User: The target is a GntR family transcriptional regulator from Eubacteriales.

Target sequence: MAFEEGVSIYLQVARMVEDDILAGRLGAEDPVPSTNAFARHFNINPATVAKGFALLVDEGIIYKRRGLGMFVTPQGREIVRGKRRRTFFETRIPALCAEARALGVEPAQFAAAVRNCMEQNGGEKI

Starting nanobody: QVKLEESGGGLVQAGGSLRLSCAASGRTDSIFYMGWFRQTPGKERELVAAIFLESGSTHYADSVKGRFTISRDNAKSTVYLQMNSLKPEDTAVYYCAARLFFTPFQYWGPGTQVTVSS

Structure prediction before any mutation:
């Protein structure tokens, strides 16, 4: 996995952890990889990883157990979900709408395409 | 890439014990956790036990708690599943699994048969 240009690496570190939590691959009280293990795997500065982890601690998503490393808080997934939903509706959707307008996509056509996409994938689960 | 090889399966009477081993090779320094899943015909694979290699934290399915113990030897990149007090319902193909940091998929071994006779 490569880091994106134009985004601070420590923010991307935090996002990777959040993605695992949101997807359920890391659950409440699960350990997070240590800063050194993370840094070795991605060949980046451990201080940069620590900065990313510090953001997650400040937000209450992970917490430190002295001498044992970092762990996901019981409320971590809900915090991540709330934060990602706000970004989705406040940033991602407006940006997508601006692009759709620039391409001349009619609102009804756009809405139908979104609905079809969501219903098609939802039909494969429960 | 990671390659997994299981060993230790076989036939055992109810109440008996078996020990499974799973050796990992390749990029083993990137493995986040290893564990064991099992599958009976017509059913999905279910988690049996997992261990986070760095912390030593473990997870067990409720059906095996108190009977099975997962352990690790990080120097050999190997995990073990000690299965005690075996029951006929433990009969399954047991698969070793490993997941690397922040990947959405797991690596799987070829599986080893465990058969517990009454």
């Amino acid at each position: 996995m490569a880091f994106e240009e134009g985004v601070s690496i420590y923010l991307q570190v935090a996002r990777m952890v959040e993605d695992d939590i949101l997807a359920g691959r890391l659950g409440a009280e699960d350990p997070v990889p240590s800063t050194n293990a993370f840094a070795r795997h991605f060949n980046i500065n451990p201080a940069t990883v620590a900065k990313g982890f510090a953001l997650l601690v400040d937000e209450g998503i992970i917490y430190k157990r002295r001498g044992l490393g970092m762990f996901v808080t019981p409320q971590g997934r809900e915090i991540v979900r709330g934060k990602r939903r706000r970004t989705f509706f406040e940033t991602r959707i407006p940006a997508l709408c601006a692009e759709a307008r620039a391409l001349g996509v009619e609102p009804a056509q756009f809405a139908a395409a979104v609905r079809n996409c969501m219903e098609q994938n939802g039909g494969e689960k429960i | 890439q990671v390659k997994l090889e299981e060993s230790g399966g076989g036939l055992v009477q109810a109440g008996g014990s078996l020990r499974l081993s799973c050796a990992a090779s390749g990029r083993t320094d990137s493995i986040f956790y290893m564990g064991w899943f099992r599958q009976t015909p017509g059913k999905e694979r279910e988690l049996v036990a997992a261990i986070f290699l760095e912390s030593g934290s473990t997870h067990y399915a409720d059906s095996v708690k108190g009977r099975f113990t997962i352990s690790r030897d990080n120097a050999k990149s190997t995990v073990y599943l000690q299965m005690n007090s075996l029951k006929p319902e433990d009969t399954a193909v047991y698969y070793c699994a490993a997941r690397l940091f922040f990947t959405p998929f797991q690596y799987w071994g070829p599986g080893t048969q465990v058969t517990v006779s009454s």

Expert: All structures and outcomes here come from computation, not from experiment.

User: What does the first mutant, F101→P with F105→K, do?

Expert: In the binder's CDR3, F101 rests against target P33, A37 and H41, while F105 has no steady partner. The mutant scores below the starting design, which remains the running best, and cannot be placed reliably on the target. Proline may remove useful surface or bend the loop, but either mutation could be responsible.

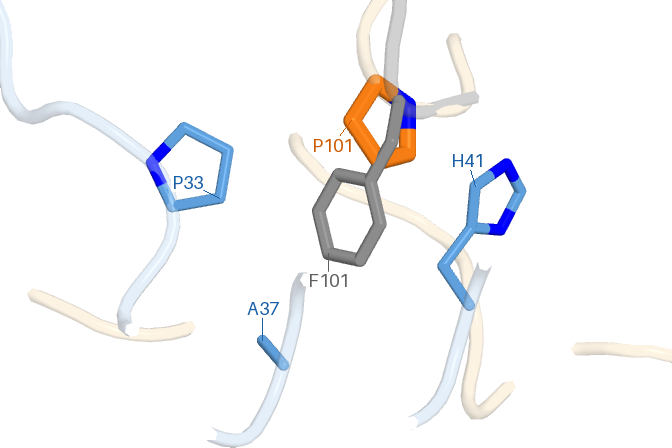
F101→P near target P33, A37 and H41, with the old side chain gray, the new one orange and target residues blue. Dashes in these pictures mark polar contacts in a single prediction; the text goes by what most predictions agree on, which may be fewer bonds.

User: What about P104→D?

Expert: P104, in CDR3, only grazes target R25. Computed binding goes up sharply, making this the running best. The aspartate forms a salt bridge with R25, probably offsetting the repulsion between that arginine and binder R99. R99 also gains a hydrogen bond to the R25 backbone, while binder F52 reaches target L26 and binder F101 reaches target F42.

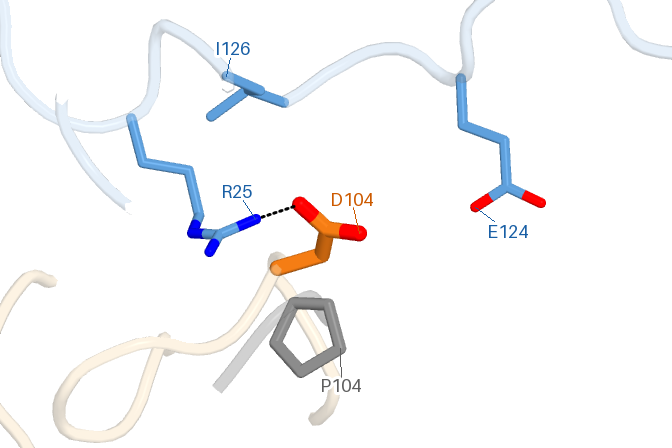
P104→D with target R25, E124 and I126.

User: With D104 kept, how does T103→S with F105→L fare?

Expert: T103 in CDR3 brushes target D20 and R25, and F105 makes no lasting contact. The pair scores far below the running best. S103 brushes only R25, and L105 finds no partner. In CDR2, H59 gains packing against target D30, but F52, E54 and S55 each lose some. The binder may sit differently, though neither mutation can be singled out.

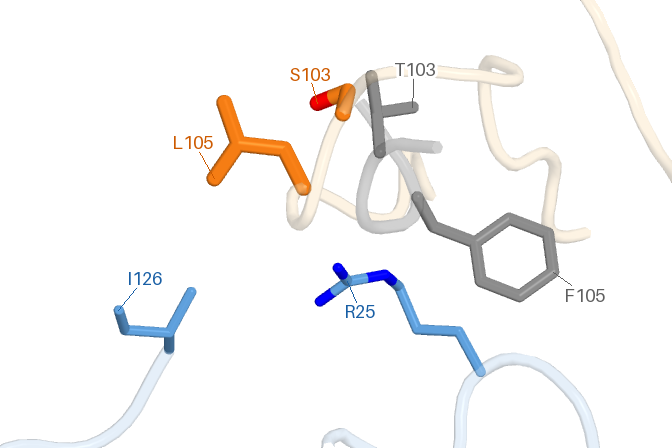
T103→S and F105→L with target R25 and I126.

User: And F52→M?

Expert: F52, in CDR2, lies against target loop residues L26, D30 and P31. Predicted affinity falls steeply, and no dependable binding arrangement emerges. This patch probably suits a flat, rigid ring better than a flexible chain.

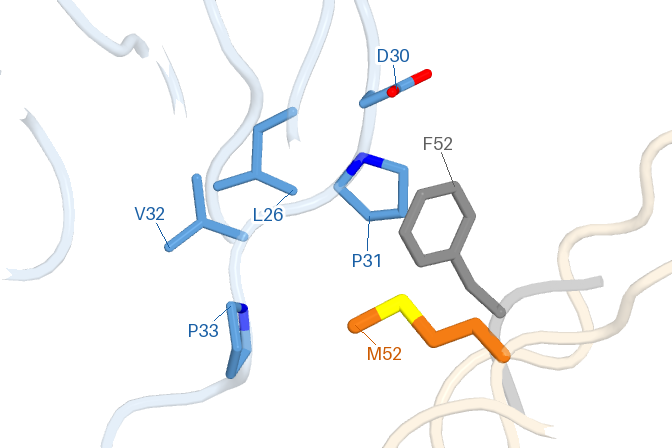
F52→M among target L26, D30, P31, V32 and P33.

User: What happens next door, with L53→I?

Expert: L53 has no stable contact with the target. The mutant is predicted to bind much worse. Isoleucine has none either, but the contacts that binder F52, R99 and F101 gained alongside D104 disappear. Branching closer to the backbone might shift CDR2, though direct contacts offer no explanation.

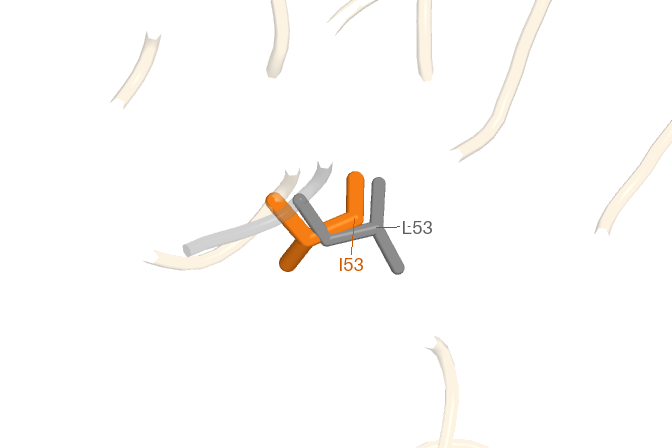
L53→I, with no target residue close enough to draw.

User: How about S30→R together with F102→V?

Expert: S30 in CDR1 hydrogen-bonds to target H41. F102 in CDR3 nestles among target M16, V17, D20, P33, F38 and F42. Computed binding goes down a long way, and the binder's placement becomes uncertain. Losing the hydrogen bond, shrinking the ring to a small side chain, or both could account for it.

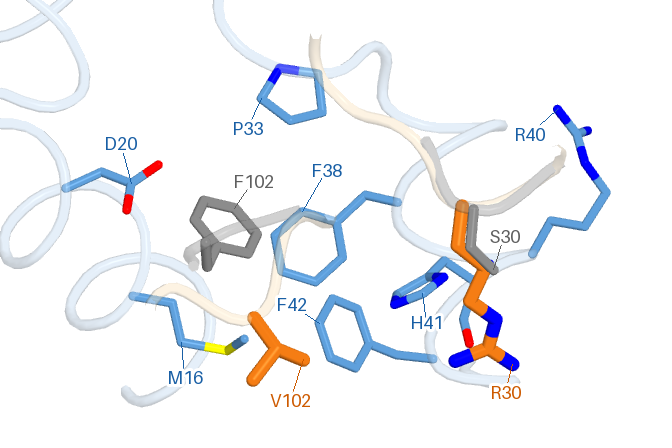
S30→R and F102→V laid onto the earlier design's pose, near target M16, F38, R40, H41 and F42.

User: And F102→V alone?

Expert: F102 occupies that same largely hydrophobic pocket, formed mostly by target helices. This mutant also scores far below the running best, with no trustworthy pose. The valine is therefore damaging even without R30, presumably because it is too short to fill the pocket.

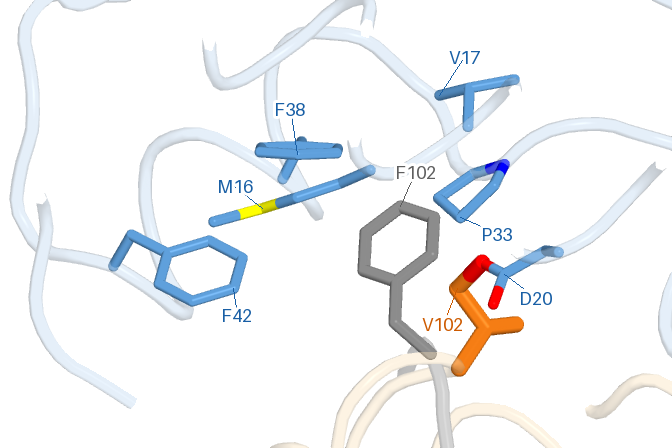
F102→V among target M16, V17, D20, P33, F38 and F42.

User: What does R99→M with F105→Q do?

Expert: R99 in CDR3 forms a salt bridge with target D20. It also lies along target R25, despite their like charges, and hydrogen-bonds to its backbone. F105 has no steady partner. Predicted affinity falls heavily, and the complex cannot be modelled with confidence. Methionine cannot replace those polar interactions, a plausible cause, although Q105 may contribute.

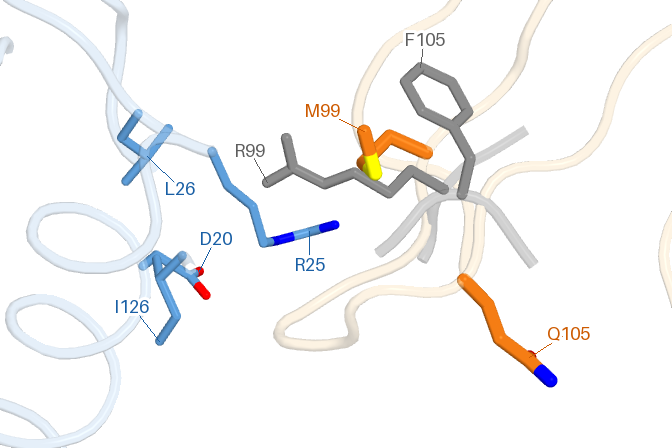
R99→M and F105→Q with target D20, R25, L26 and I126.

User: How does F101→L with F105→A compare?

Expert: In the running best, F101 touches target A37, H41 and F42, while F105 touches nothing consistently. The mutant is predicted to bind far worse. L101 reaches only target P33 and A37, and A105 has no partner. Binder F102 trades target M16 and V17 for A37 and H41, and binder F52 loses target L26. CDR3 seems to slip in the pocket, through either mutation or both.

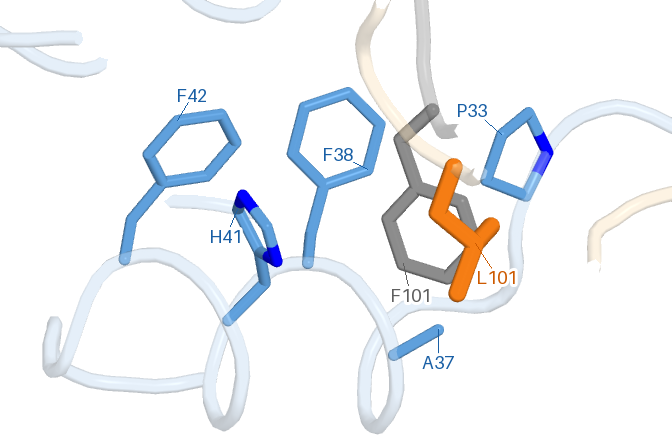
F101→L beside target P33, A37, F38, H41 and F42.

User: What about F101→I by itself?

Expert: This replaces the same ring against target A37, H41 and F42. Computed binding goes down sharply. Isoleucine meets target P33, A37 and H41 but misses F42, and binder R99 loses its hydrogen bond to the target R25 backbone. A short, branched side chain probably cannot span this helical surface.

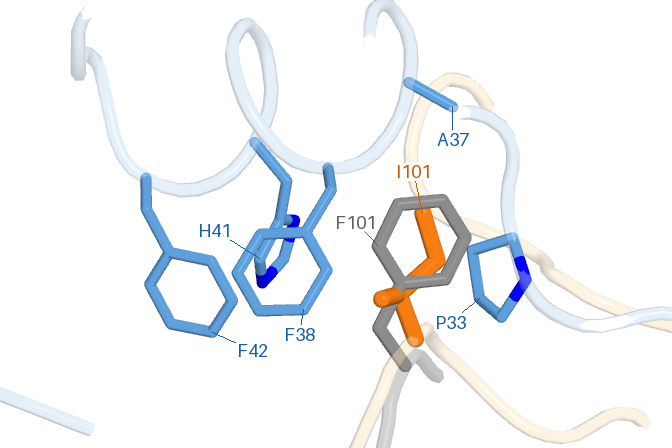
F101→I beside target P33, A37, F38, H41 and F42.

User: And F102→K?

Expert: F102 sits among target M16, V17, P33, F38 and F42, with D20 alongside. The mutant scores far below the running best and has no convincing placement. Lysine could in principle pair with D20, but burying a charge among mostly nonpolar neighbours is probably costly, and like valine it lacks the ring's bulk.

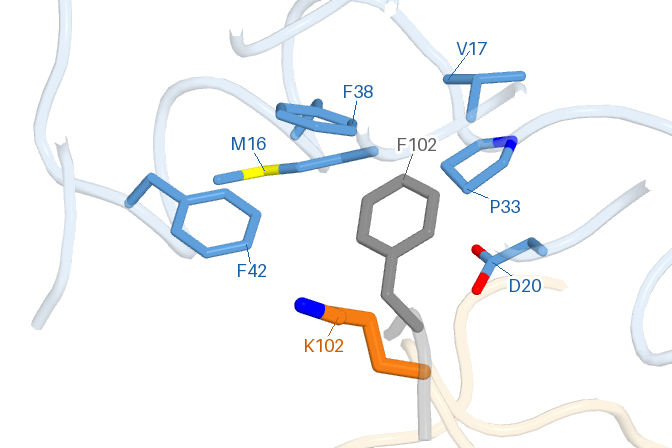
F102→K among target M16, V17, D20, P33, F38 and F42.

User: What comes of S55→Y?

Expert: S55 in CDR2 leans on target P31. Predicted affinity falls a great deal. Tyrosine keeps P31 and adds target L68 and G69, but binder F52, R99 and F101 lose the contacts they gained with D104. The larger residue may push the binder out of its better seating.

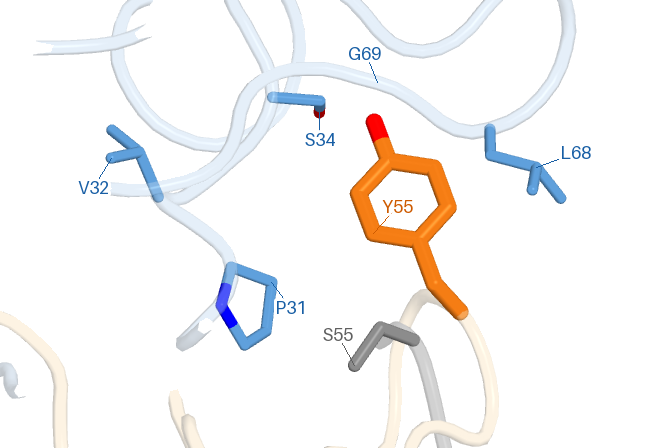
S55→Y with target P31, V32, S34, L68 and G69.

User: How does F105→V do alone?

Expert: F105 has no persistent target contact. The mutant is predicted to bind much worse. Valine makes none either, and those same contacts of binder F52, R99 and F101 vanish. F105 may support the shape of CDR3, so the earlier double mutants that replace it cannot be blamed solely on their other mutation.

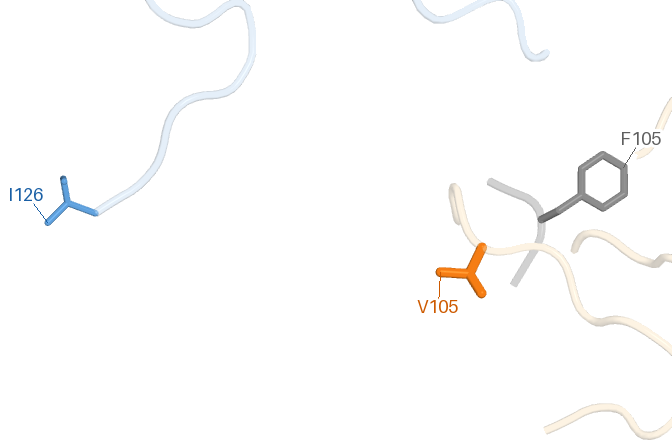
F105→V with target I126.

User: What about F101→M?

Expert: F101 again starts against target A37, H41 and F42. Computed binding goes up, and this becomes the running best. Methionine keeps those partners and adds target P33 and F38, while binder L100 now meets H41. A long, unbranched, flexible chain probably follows this surface better than the ring, with a reach that leucine, isoleucine and proline lack.

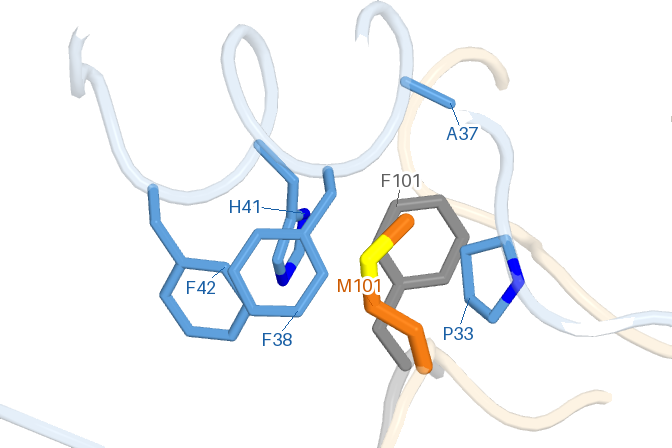
F101→M beside target P33, A37, F38, H41 and F42.

User: With M101 and D104 in place, what does Y33→K with S57→V do?

Expert: Binder Y33 in CDR1 has no steady contact, and S57 in CDR2 touches target P31. The mutant scores above the running best and replaces it. K33 only skims target R25, while V57 stays against P31. Valine may suit the nonpolar proline ring better, but the contacts change little, and neither mutation is tested alone.

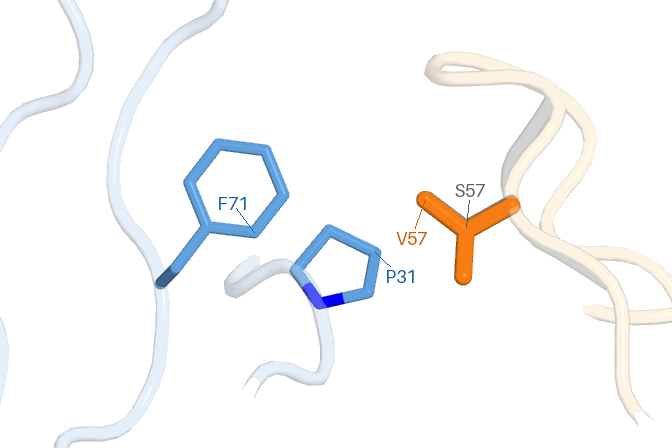
S57→V with target P31 and F71.

User: Which design is best overall?

Expert: The one carrying Y33→K, S57→V, F101→M and P104→D, which is predicted to bind far better than the start and has a confidently modelled interface.

Final sequence: QVKLEESGGGLVQAGGSLRLSCAASGRTDSIFKMGWFRQTPGKERELVAAIFLESGVTHYADSVKGRFTISRDNAKSTVYLQMNSLKPEDTAVYYCAARLMFTDFQYWGPGTQVTVSS

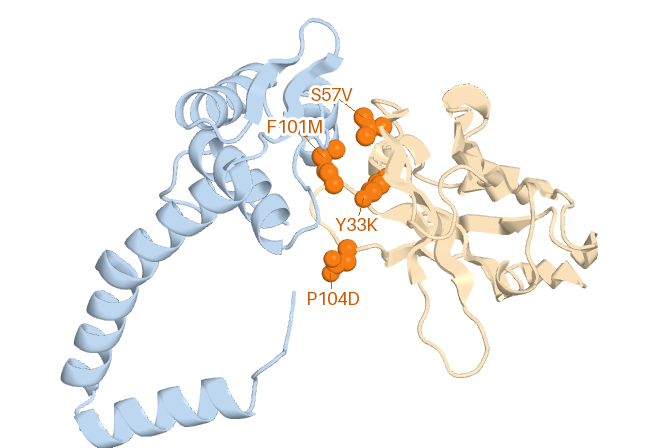
The final complex, with the target pale blue, the binder pale orange and side chains that differ from the start as orange spheres.

User: What does this target want from a binder?

Expert: The predictions favor a CDR3 combining hydrophobic packing with complementary charges. Phenylalanine at 102 fills the pocket around target M16, V17, F38 and F42, and methionine at 101 covers the neighbouring surface. Arginine at 99 pairs with target D20, and aspartate at 104 with target R25.

Along the target's loop, they favor phenylalanine at binder 52 and compact residues at 55 and 57 against target P31. The best design also retains binder F32 against target L26, V32 and P33, and hydrogen bonds from binder E54 to target S34 and binder H59 to target D30, though no mutant tests these.

They disfavor valine or lysine at 102, a short, branched chain at 101, methionine at 52 and a bulky ring at 55. They also favor keeping binder L53 and F105, where even hydrophobic replacements lower computed binding despite the lack of steady target contact.